Biochemist: The target is the T9SS type A sorting domain-containing protein from an Aequorivita species, and the binder is a nanobody, each numbered sequentially along the chain shown.
Target sequence: DCSLGTNDINEKLFSIYPNPVNEVLVLNGTKNIGKLKTQIYSTEGKILNTQHIDFNNQTSIDVSNLSSGIYFLKIGDESGRVEVKKFVKQ
Starting nanobody, the first parent sequence: QVQLVESGGGLVQSGDSLRLSCTASGRIPSFILMGWYRQAPGKRRELVADILNNEYYDYADSVKGRFTISRDNTKDTVYLQMNSLKPEDTAVYYCNALDIMQEKQYWGKGTQVTVSS

Predicted starting complex, target first:
């Protein structure tokens, strides 16, 4: 039995573009993943946006209301996988 | 590096409560999401609950109303209070820490929770 390690390397299933972004951030996956929960965090740790997405392999996230700065997109799926992507809002 | 140590697992009967603890040590980032995942035999690992800054909580639908996550920042410890336990809650429970800035995850070794009918 391979126990989960304390320092696992995250598998990367998603990409985002453009980065930097003005208004619309595209989330792209490498294959059908199903339902996702996305959250946008500020550098202070505040959750600014939460969305539930029926993800096929691409979706758009409206970030036009965010101030210029650095943000983090947390992406979770139904199986408990999590990724975080840094982006810069212009 | 972050090291995570879980405690509090055990064998209980349906309807009982347990409290899991996870203490983080090492160089703990200030922007860290901590939580609990579980894996039952033959099933995929699933999120149970996570917490950021004692203000930002998430729970699996199957545990809402029964489980409560909390964090004591003075001890770098996250707790999972599990009430009204069911046989379906039987699993190995793993502590998880996600360093959001560095996009790195850390996992504990897990603690077994077994709920008999």
């Amino acid at each position: 039995d391979c126990s989960l390690g304390t320092n696992d390397i995250n598998e990367k299933l998603f990409s985002i573009y453009p980065n930097p972004v003005n208004e619309v951030l595209v989330l792209n996956g490498t294959k059908n993943i199903g339902k996702l929960k996305t959250q946008i965090y500020s550098t202070e740790g505040k959750i600014l946006n939460t969305q539930h997405i029926d993800f096929n392999n691409q979706t758009s996230i409206d970030v036009s209301n965010l101030s210029s700065g650095i943000y983090f997109l947390k992406i979770g799926d139904e199986s408990g996988r999590v990724e975080v992507k840094k982006f810069v809002k212009q | 590096q972050v090291q995570l140590v879980e405690s509090g697992g055990g064998l209980v009967q349906s309807g009982d409560s347990l409290r899991l603890s996870c203490t983080a040590s090492g160089r703990i980032p200030s922007f860290i999401l901590m939580g609990w995942y579980r894996q039952a035999p033959g099933k995929r690992r699933e999120l149970v609950a996570d917490i950021l800054n004692n203000e930002y909580y998430d729970y699996a639908d199957s545990v809402k109303g029964r489980f409560t996550i909390s964090r004591d920042n003075t001890k770098d410890t996250v707790y999972l209070q599990m009430n009204s336990l069911k046989p379906e809650d039987t699993a190995v429970y793993y502590c998880n820490a996600l360093d959001i800035m560095q996009e790195k995850q850390y996992w504990g070794k897990g603690t077994q929770v077994t709920v008999s009918s």
Nothing here has been tested at the bench: the structures and every effect on binding are a model's predictions. Take Leu98Val, in CDR3. Does it make the association less stable?

Structural biologist: No, predicted stability is about the same. Leu98 of the binder packs on the target's Val84, and Val98 does too. Both side chains are aliphatic, which probably explains why the swap costs little. The parent sequence stays as it was.

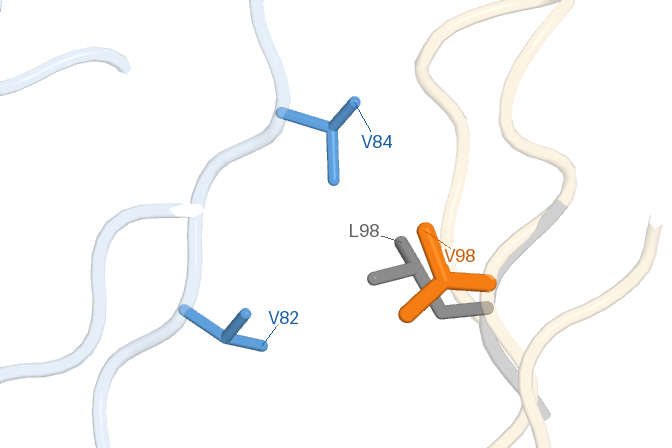
Leu98Val, with the old side chain in gray, the new one in orange and target residues Val82 and Val84 in blue. Only one of the repeated predictions is pictured each time, with dashes for its possible hydrogen bonds; some don't hold up in repeat predictions, and the text doesn't count them.

Biochemist: At the same position, where does Leu98Phe land relative to the parent sequence?

Structural biologist: On par with it, by prediction. The model doesn't place this variant's complex reliably, so I can't say whether Phe98 keeps the contact with Val84. The contacts leave the result unexplained, and Leu98 stays.

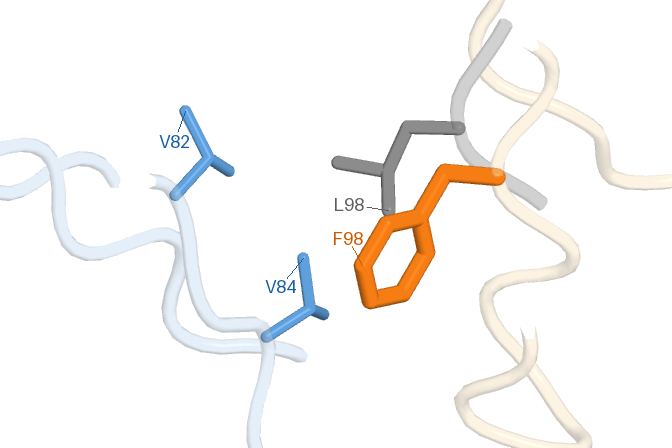
Leu98Phe, shown with target residues Val82 and Val84.

Biochemist: Now Tyr106Phe, late in CDR3, which removes only a hydroxyl. True or false: it would favor binding?

Structural biologist: False; predicted binding is essentially unaffected. Tyr106 only grazes the target's Asn7, and Phe106 has no lasting contact. The binder's Tyr94 and Trp107 also lose their packing on target residues Leu4 and Asp8. Such peripheral contacts seem to matter little here. Tyr106 is kept.

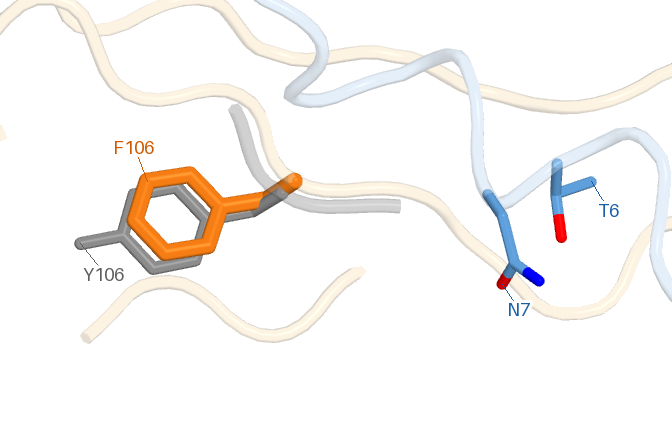
Tyr106Phe, shown with target residues Thr6 and Asn7.

Biochemist: The next trial combines three replacements: Leu33Arg in CDR1, Leu52Lys in CDR2 and Tyr106Leu in CDR3. Is predicted binding increased, decreased or unchanged?

Structural biologist: Decreased. In the parent sequence, Leu33 packs on the target's Lys74, and Leu52 on its Tyr41 and Gly45. The variant has no reliable pose, so its new contacts are unknown. One plausible reason is that added positive charge is unwelcome near Lys74, but the trial can't say which replacement does the harm. None is carried forward.

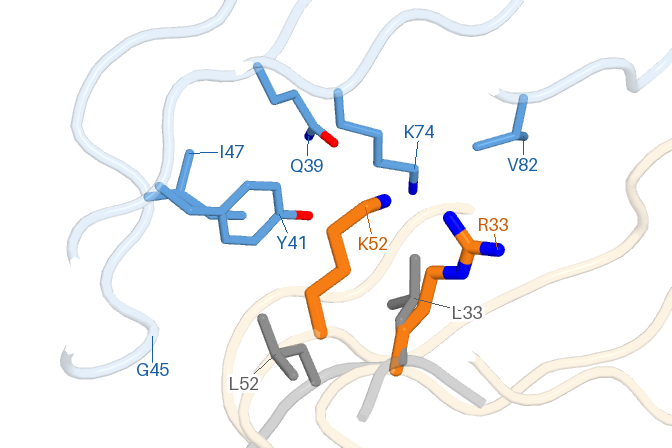
Leu33Arg and Leu52Lys, laid onto the earlier design's pose, with target residues Gln39, Tyr41, Gly45, Ile47, Lys74 and Val82.

Biochemist: Does Lys104Gln, in CDR3, give the target a stronger partner than the parent sequence?

Structural biologist: No, an equivalent one, as far as the model can tell. Lys104 makes no lasting contact with the target, and Gln104 just brushes Ile9. Trp107 loses its packing on Asp8. With so little at stake at position 104, a flat result is unsurprising. Lys104 remains.

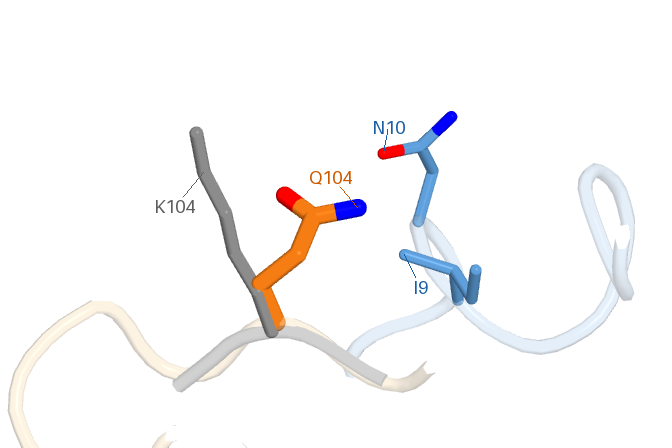
Lys104Gln, shown with target residues Ile9 and Asn10.

Biochemist: Asp50Asn, in CDR2, removes a negative charge. Does the variant hold on more tightly?

Structural biologist: Seemingly not; its predicted grip stays similar. Asp50 forms a salt bridge with the target's Lys74, and Asn50 has no steady contact. Elsewhere, Ile100 gains packing on Tyr41, while Tyr56 loses Lys46 and Trp107 loses Asp8. The contacts don't show why losing the salt bridge costs so little. Asp50 stays in the parent sequence.

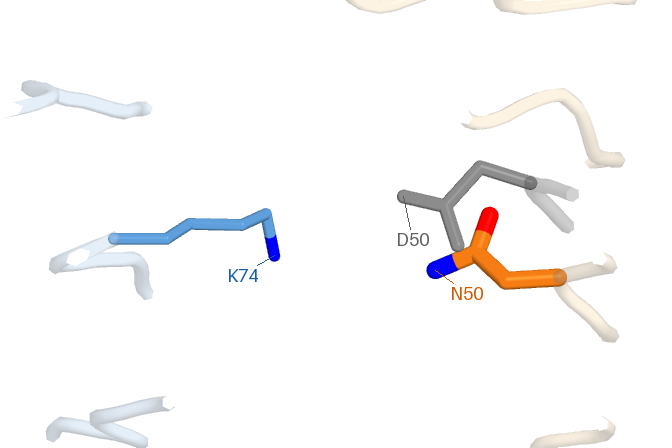
Asp50Asn, shown with target residue Lys74.

Biochemist: There is another acidic residue in CDR2. Does Asp58Ser make the association less stable?

Structural biologist: Yes, it is predicted to be less stable. Asp58 forms a salt bridge with the target's Lys37. Serine is uncharged and can't replace that bridge, which probably accounts for the loss, although the variant's own pose is unreliable. Asp58 is retained.

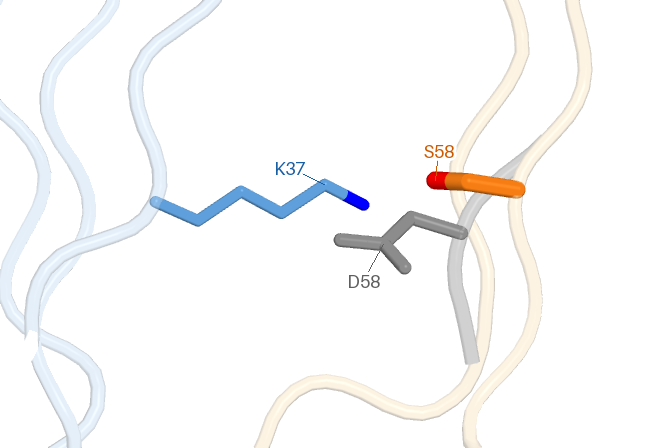
Asp58Ser, shown with target residue Lys37.

Biochemist: Where does Asn53Thr, also in CDR2, land?

Structural biologist: Level with the parent sequence, by prediction. Asn53 lightly touches the target's Glu44 and Gly45, and Thr53 loses even that. Ile100 gains packing on Val84, while Tyr94 loses Leu4 and Trp107 loses Asp8. Asn53 contributes little in this pose, so there is little to lose. It stays.

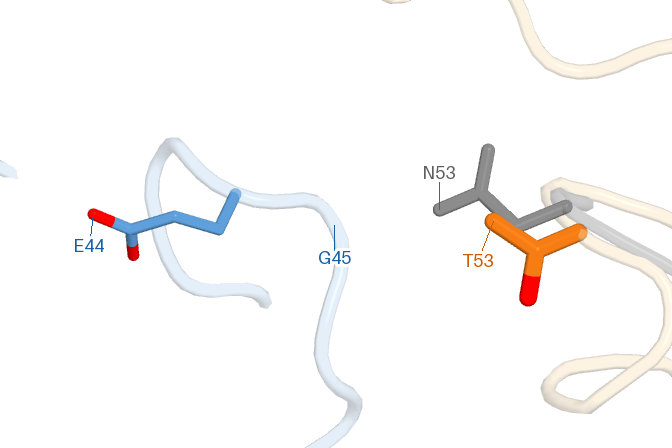
Asn53Thr, shown with target residues Glu44 and Gly45.

Biochemist: Back to CDR1, with Leu33Ile on its own. True or false: it would favor binding?

Structural biologist: True, and the predicted gain is large. Leu33 packs on Lys74 alone; Ile33 packs on both Lys74 and Tyr41. The two side chains are equally greasy but differently branched, so shape is the likelier reason. Around it, Tyr37 gains packing on Ser79, the Arg45 side chain a hydrogen bond to the backbone of Ser79, and Leu47 a backbone-to-backbone one with Glu78. The Asp50–Lys74 salt bridge, Tyr94–Leu4 and Leu98–Val84 contacts disappear. Ile33 is carried forward into a new parent sequence.

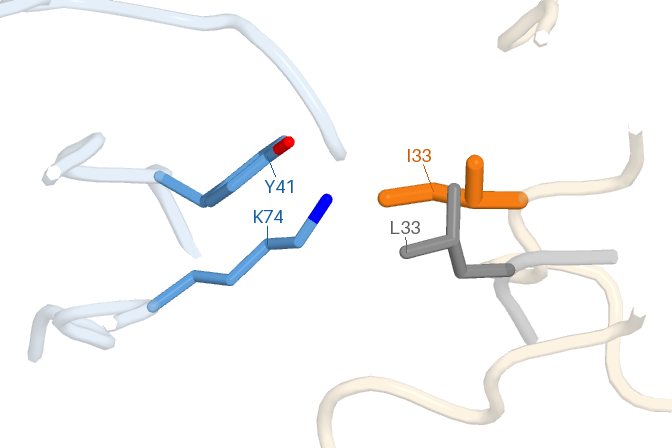
Leu33Ile, shown with target residues Tyr41 and Lys74.

Biochemist: On that parent, how would you classify Gln105Phe, in CDR3: increased, decreased or unchanged binding?

Structural biologist: Decreased, according to the model. Gln105 packs on the target's Ile9, and its side chain hydrogen-bonds to the backbone of Gly80. Phe105 keeps Ile9 and adds Val82, but a phenyl ring can't make that hydrogen bond, which may be the cost. The pose also shifts: Asp50 regains its salt bridge with Lys74, while the new contacts of Tyr37, Arg45 and Leu47 vanish. Gln105 stays.

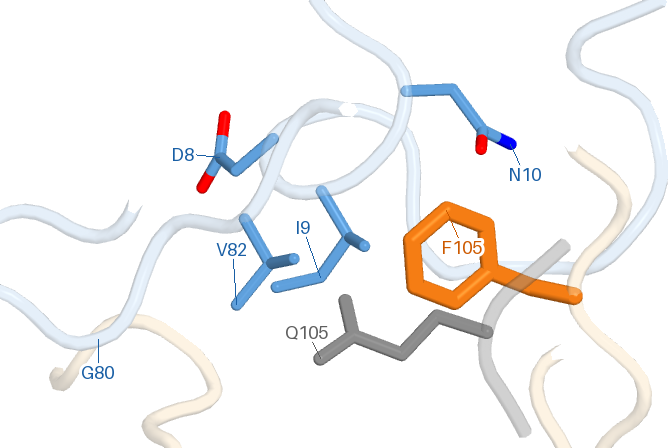
Gln105Phe, shown with target residues Asp8, Ile9, Asn10, Gly80 and Val82.

Biochemist: Would Glu103Ile, also in CDR3, make a stronger partner?

Structural biologist: No, one of about equal predicted strength. Glu103 has a salt bridge with the target's Lys12, packing on Glu83 and Val84, and a side-chain hydrogen bond to the backbone of Val84. Ile103 keeps only the packing on Val84. The pose shifts, restoring Asp50–Lys74 and Leu98–Val84 but losing the Tyr37, Arg45 and Leu47 contacts. Those restored contacts may offset the losses. Glu103 is kept.

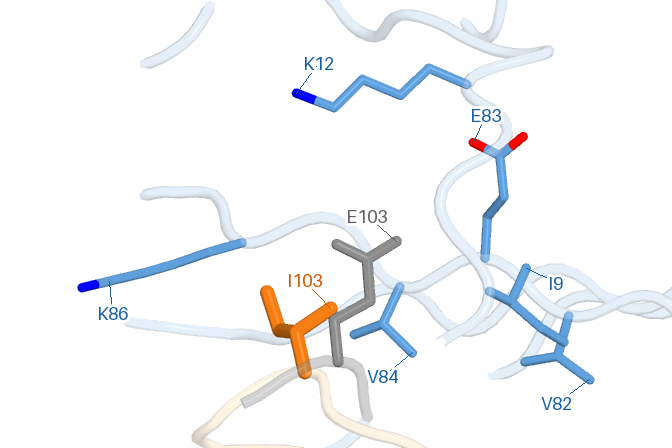
Glu103Ile, shown with target residues Ile9, Lys12, Val82, Glu83, Val84 and Lys86.

Biochemist: Position 50 again, now with Asp50Ala. Does this variant hold on more tightly?

Structural biologist: Seemingly not; its predicted grip loosens greatly. In this parent, Asp50 only lightly touches Lys74, and Ala50 has no steady contact. The pose shifts, with Leu98 regaining Val84 and the Tyr37, Arg45 and Leu47 contacts lost. Asparagine was tolerated here in the earlier parent, so charge alone may not be the issue. Alanine also removes polarity and size, though the differing parents blur the comparison. Asp50 remains.

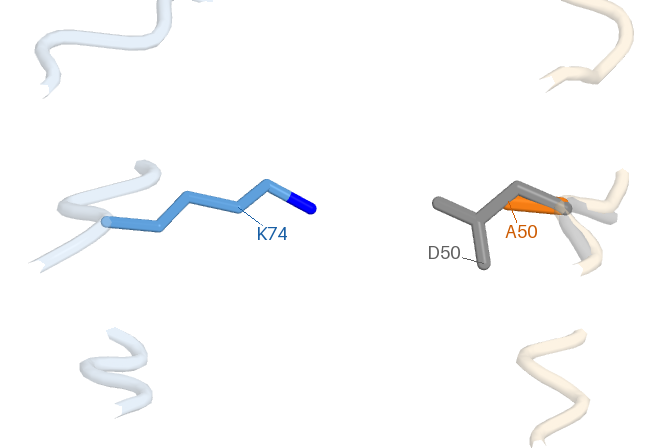
Asp50Ala, shown with target residue Lys74.

Biochemist: Phe31Tyr, in CDR1, adds one hydroxyl. Is the association less stable?

Structural biologist: Yes, much less stable by prediction. Phe31 packs on the target's Tyr41 and Gly45. The added polar group may sit poorly in that contact, but the variant has no reliable pose to confirm it. Phe31 stays.

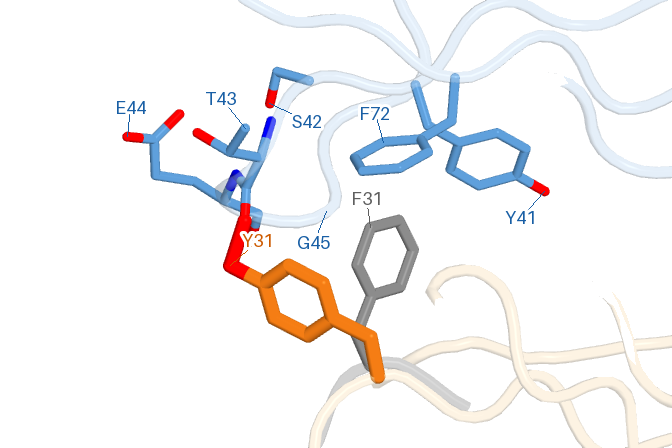
Phe31Tyr, shown with target residues Tyr41, Ser42, Thr43, Glu44, Gly45 and Phe72.

Biochemist: In CDR3, where does Ile100Leu land?

Structural biologist: Above the parent sequence, with a plain predicted gain. Ile100 packs on the target's Tyr41, Phe72, Lys74 and Val84; Leu100 keeps only Phe72 and Val84. The gain therefore probably comes from the shifted pose. There, the Arg45 side chain packs on Gly80 and hydrogen-bonds to its backbone instead of Ser79's, and Asp50 regains its salt bridge with Lys74. Phe31 loses Tyr41, and Tyr37 loses Ser79. Leu100 joins Ile33 in the new parent sequence.

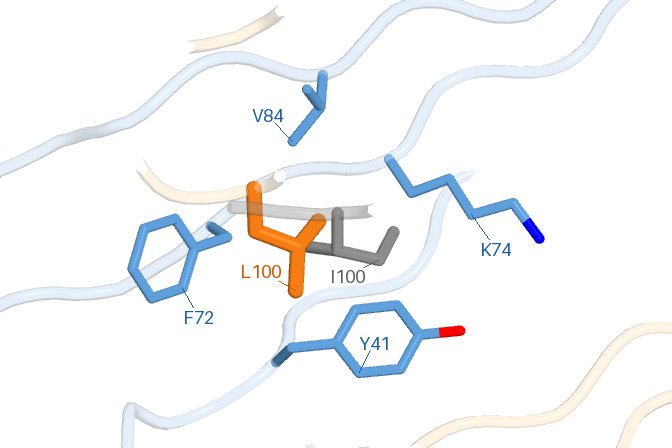
Ile100Leu, shown with target residues Tyr41, Phe72, Lys74 and Val84.

Biochemist: Another triple: Asn54Ala and Tyr56Glu in CDR2, with Gln105Asn in CDR3. True or false: together they would favor binding?

Structural biologist: True, with a plain predicted improvement. Position 54 has no steady contact before or after. Tyr56 packs on the target's Gly45 and Lys46; Glu56 packs on Lys46 and Ile47, and its side chain hydrogen-bonds to Ile47's backbone. Gln105 and Asn105 both make a side-chain hydrogen bond to the backbone of Val82, and Asn105 adds one from its own backbone to Asn10. Asn53 also gains a side-chain hydrogen bond to Gly45's backbone. More polar contacts probably help, but the credit can't be divided. All three are carried forward.

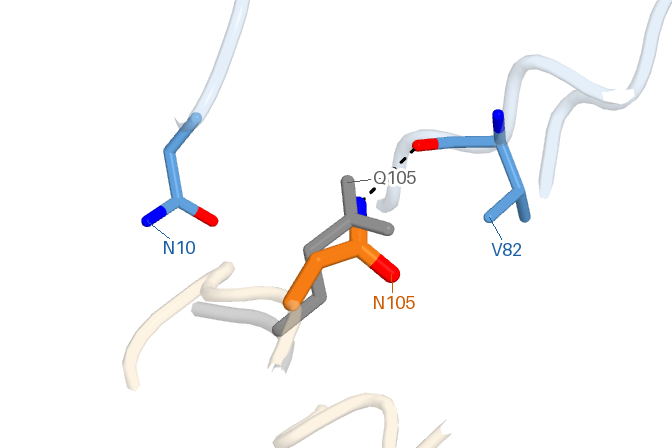
Gln105Asn, shown with target residues Asn10 and Val82.

Biochemist: On this parent, does Phe31Glu increase or decrease binding, or leave it unchanged?

Structural biologist: Decreased, the model predicts. Phe31 now packs on the target's Thr43, Gly45 and Phe72, and Glu31 has no steady contact at all. A charged side chain is a poor substitute for an aromatic one against Phe72, which likely explains the loss. Phe31 stays.

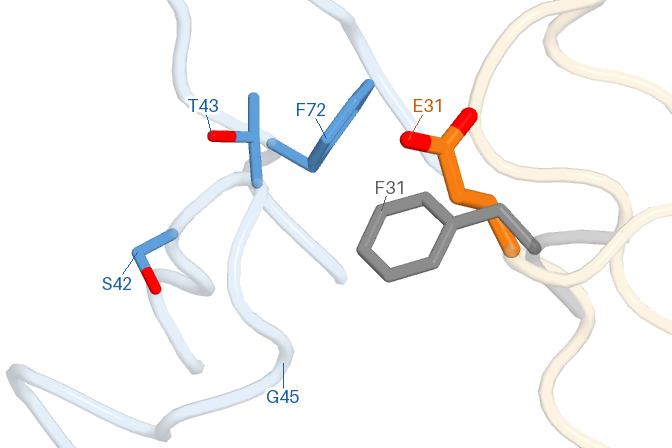
Phe31Glu, shown with target residues Ser42, Thr43, Gly45 and Phe72.

Biochemist: So which design comes out best overall?

Structural biologist: The parent sequence as it now stands, with Leu33Ile, Asn54Ala, Tyr56Glu, Ile100Leu and Gln105Asn. It is predicted to bind far better than the starting nanobody.
Best design: QVQLVESGGGLVQSGDSLRLSCTASGRIPSFIIMGWYRQAPGKRRELVADILNAEEYDYADSVKGRFTISRDNTKDTVYLQMNSLKPEDTAVYYCNALDLMQEKNYWGKGTQVTVSS

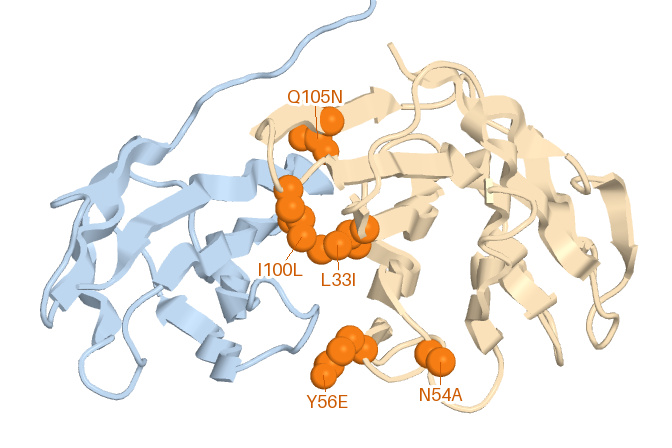
The whole final complex, with the target in pale blue, the binder in pale orange, and the side chains that differ from the start as orange spheres.

Biochemist: What, then, does this target want from a binder?

Structural biologist: The predictions favor a greasy center flanked by acidic and polar groups. Position 31 needs a plain aromatic: Phe31 packs near Phe72, and both tyrosine and glutamate do worse. Position 33 favors isoleucine, against Tyr41 and Lys74. Position 100 favors leucine, against Phe72 and Val84. Position 98 needs something apolar on Val84, and is forgiving about which.

Biochemist: And the charged residues?

Structural biologist: Asp58 should stay, to pair with Lys37. Asp50 faces Lys74; alanine is a poor choice there, while asparagine looked harmless in the starting design. Glu56 beside Lys46, and Asn105 reaching Asn10 and Val82, look favorable, but they were only tried together. Position 103 tolerates isoleucine.

Biochemist: What is best avoided?

Structural biologist: Polar groups at position 31, phenylalanine at 105, and loss of the acid at 58. Positive charge at 33 or 52 is also suspect, though that evidence comes from a combined trial.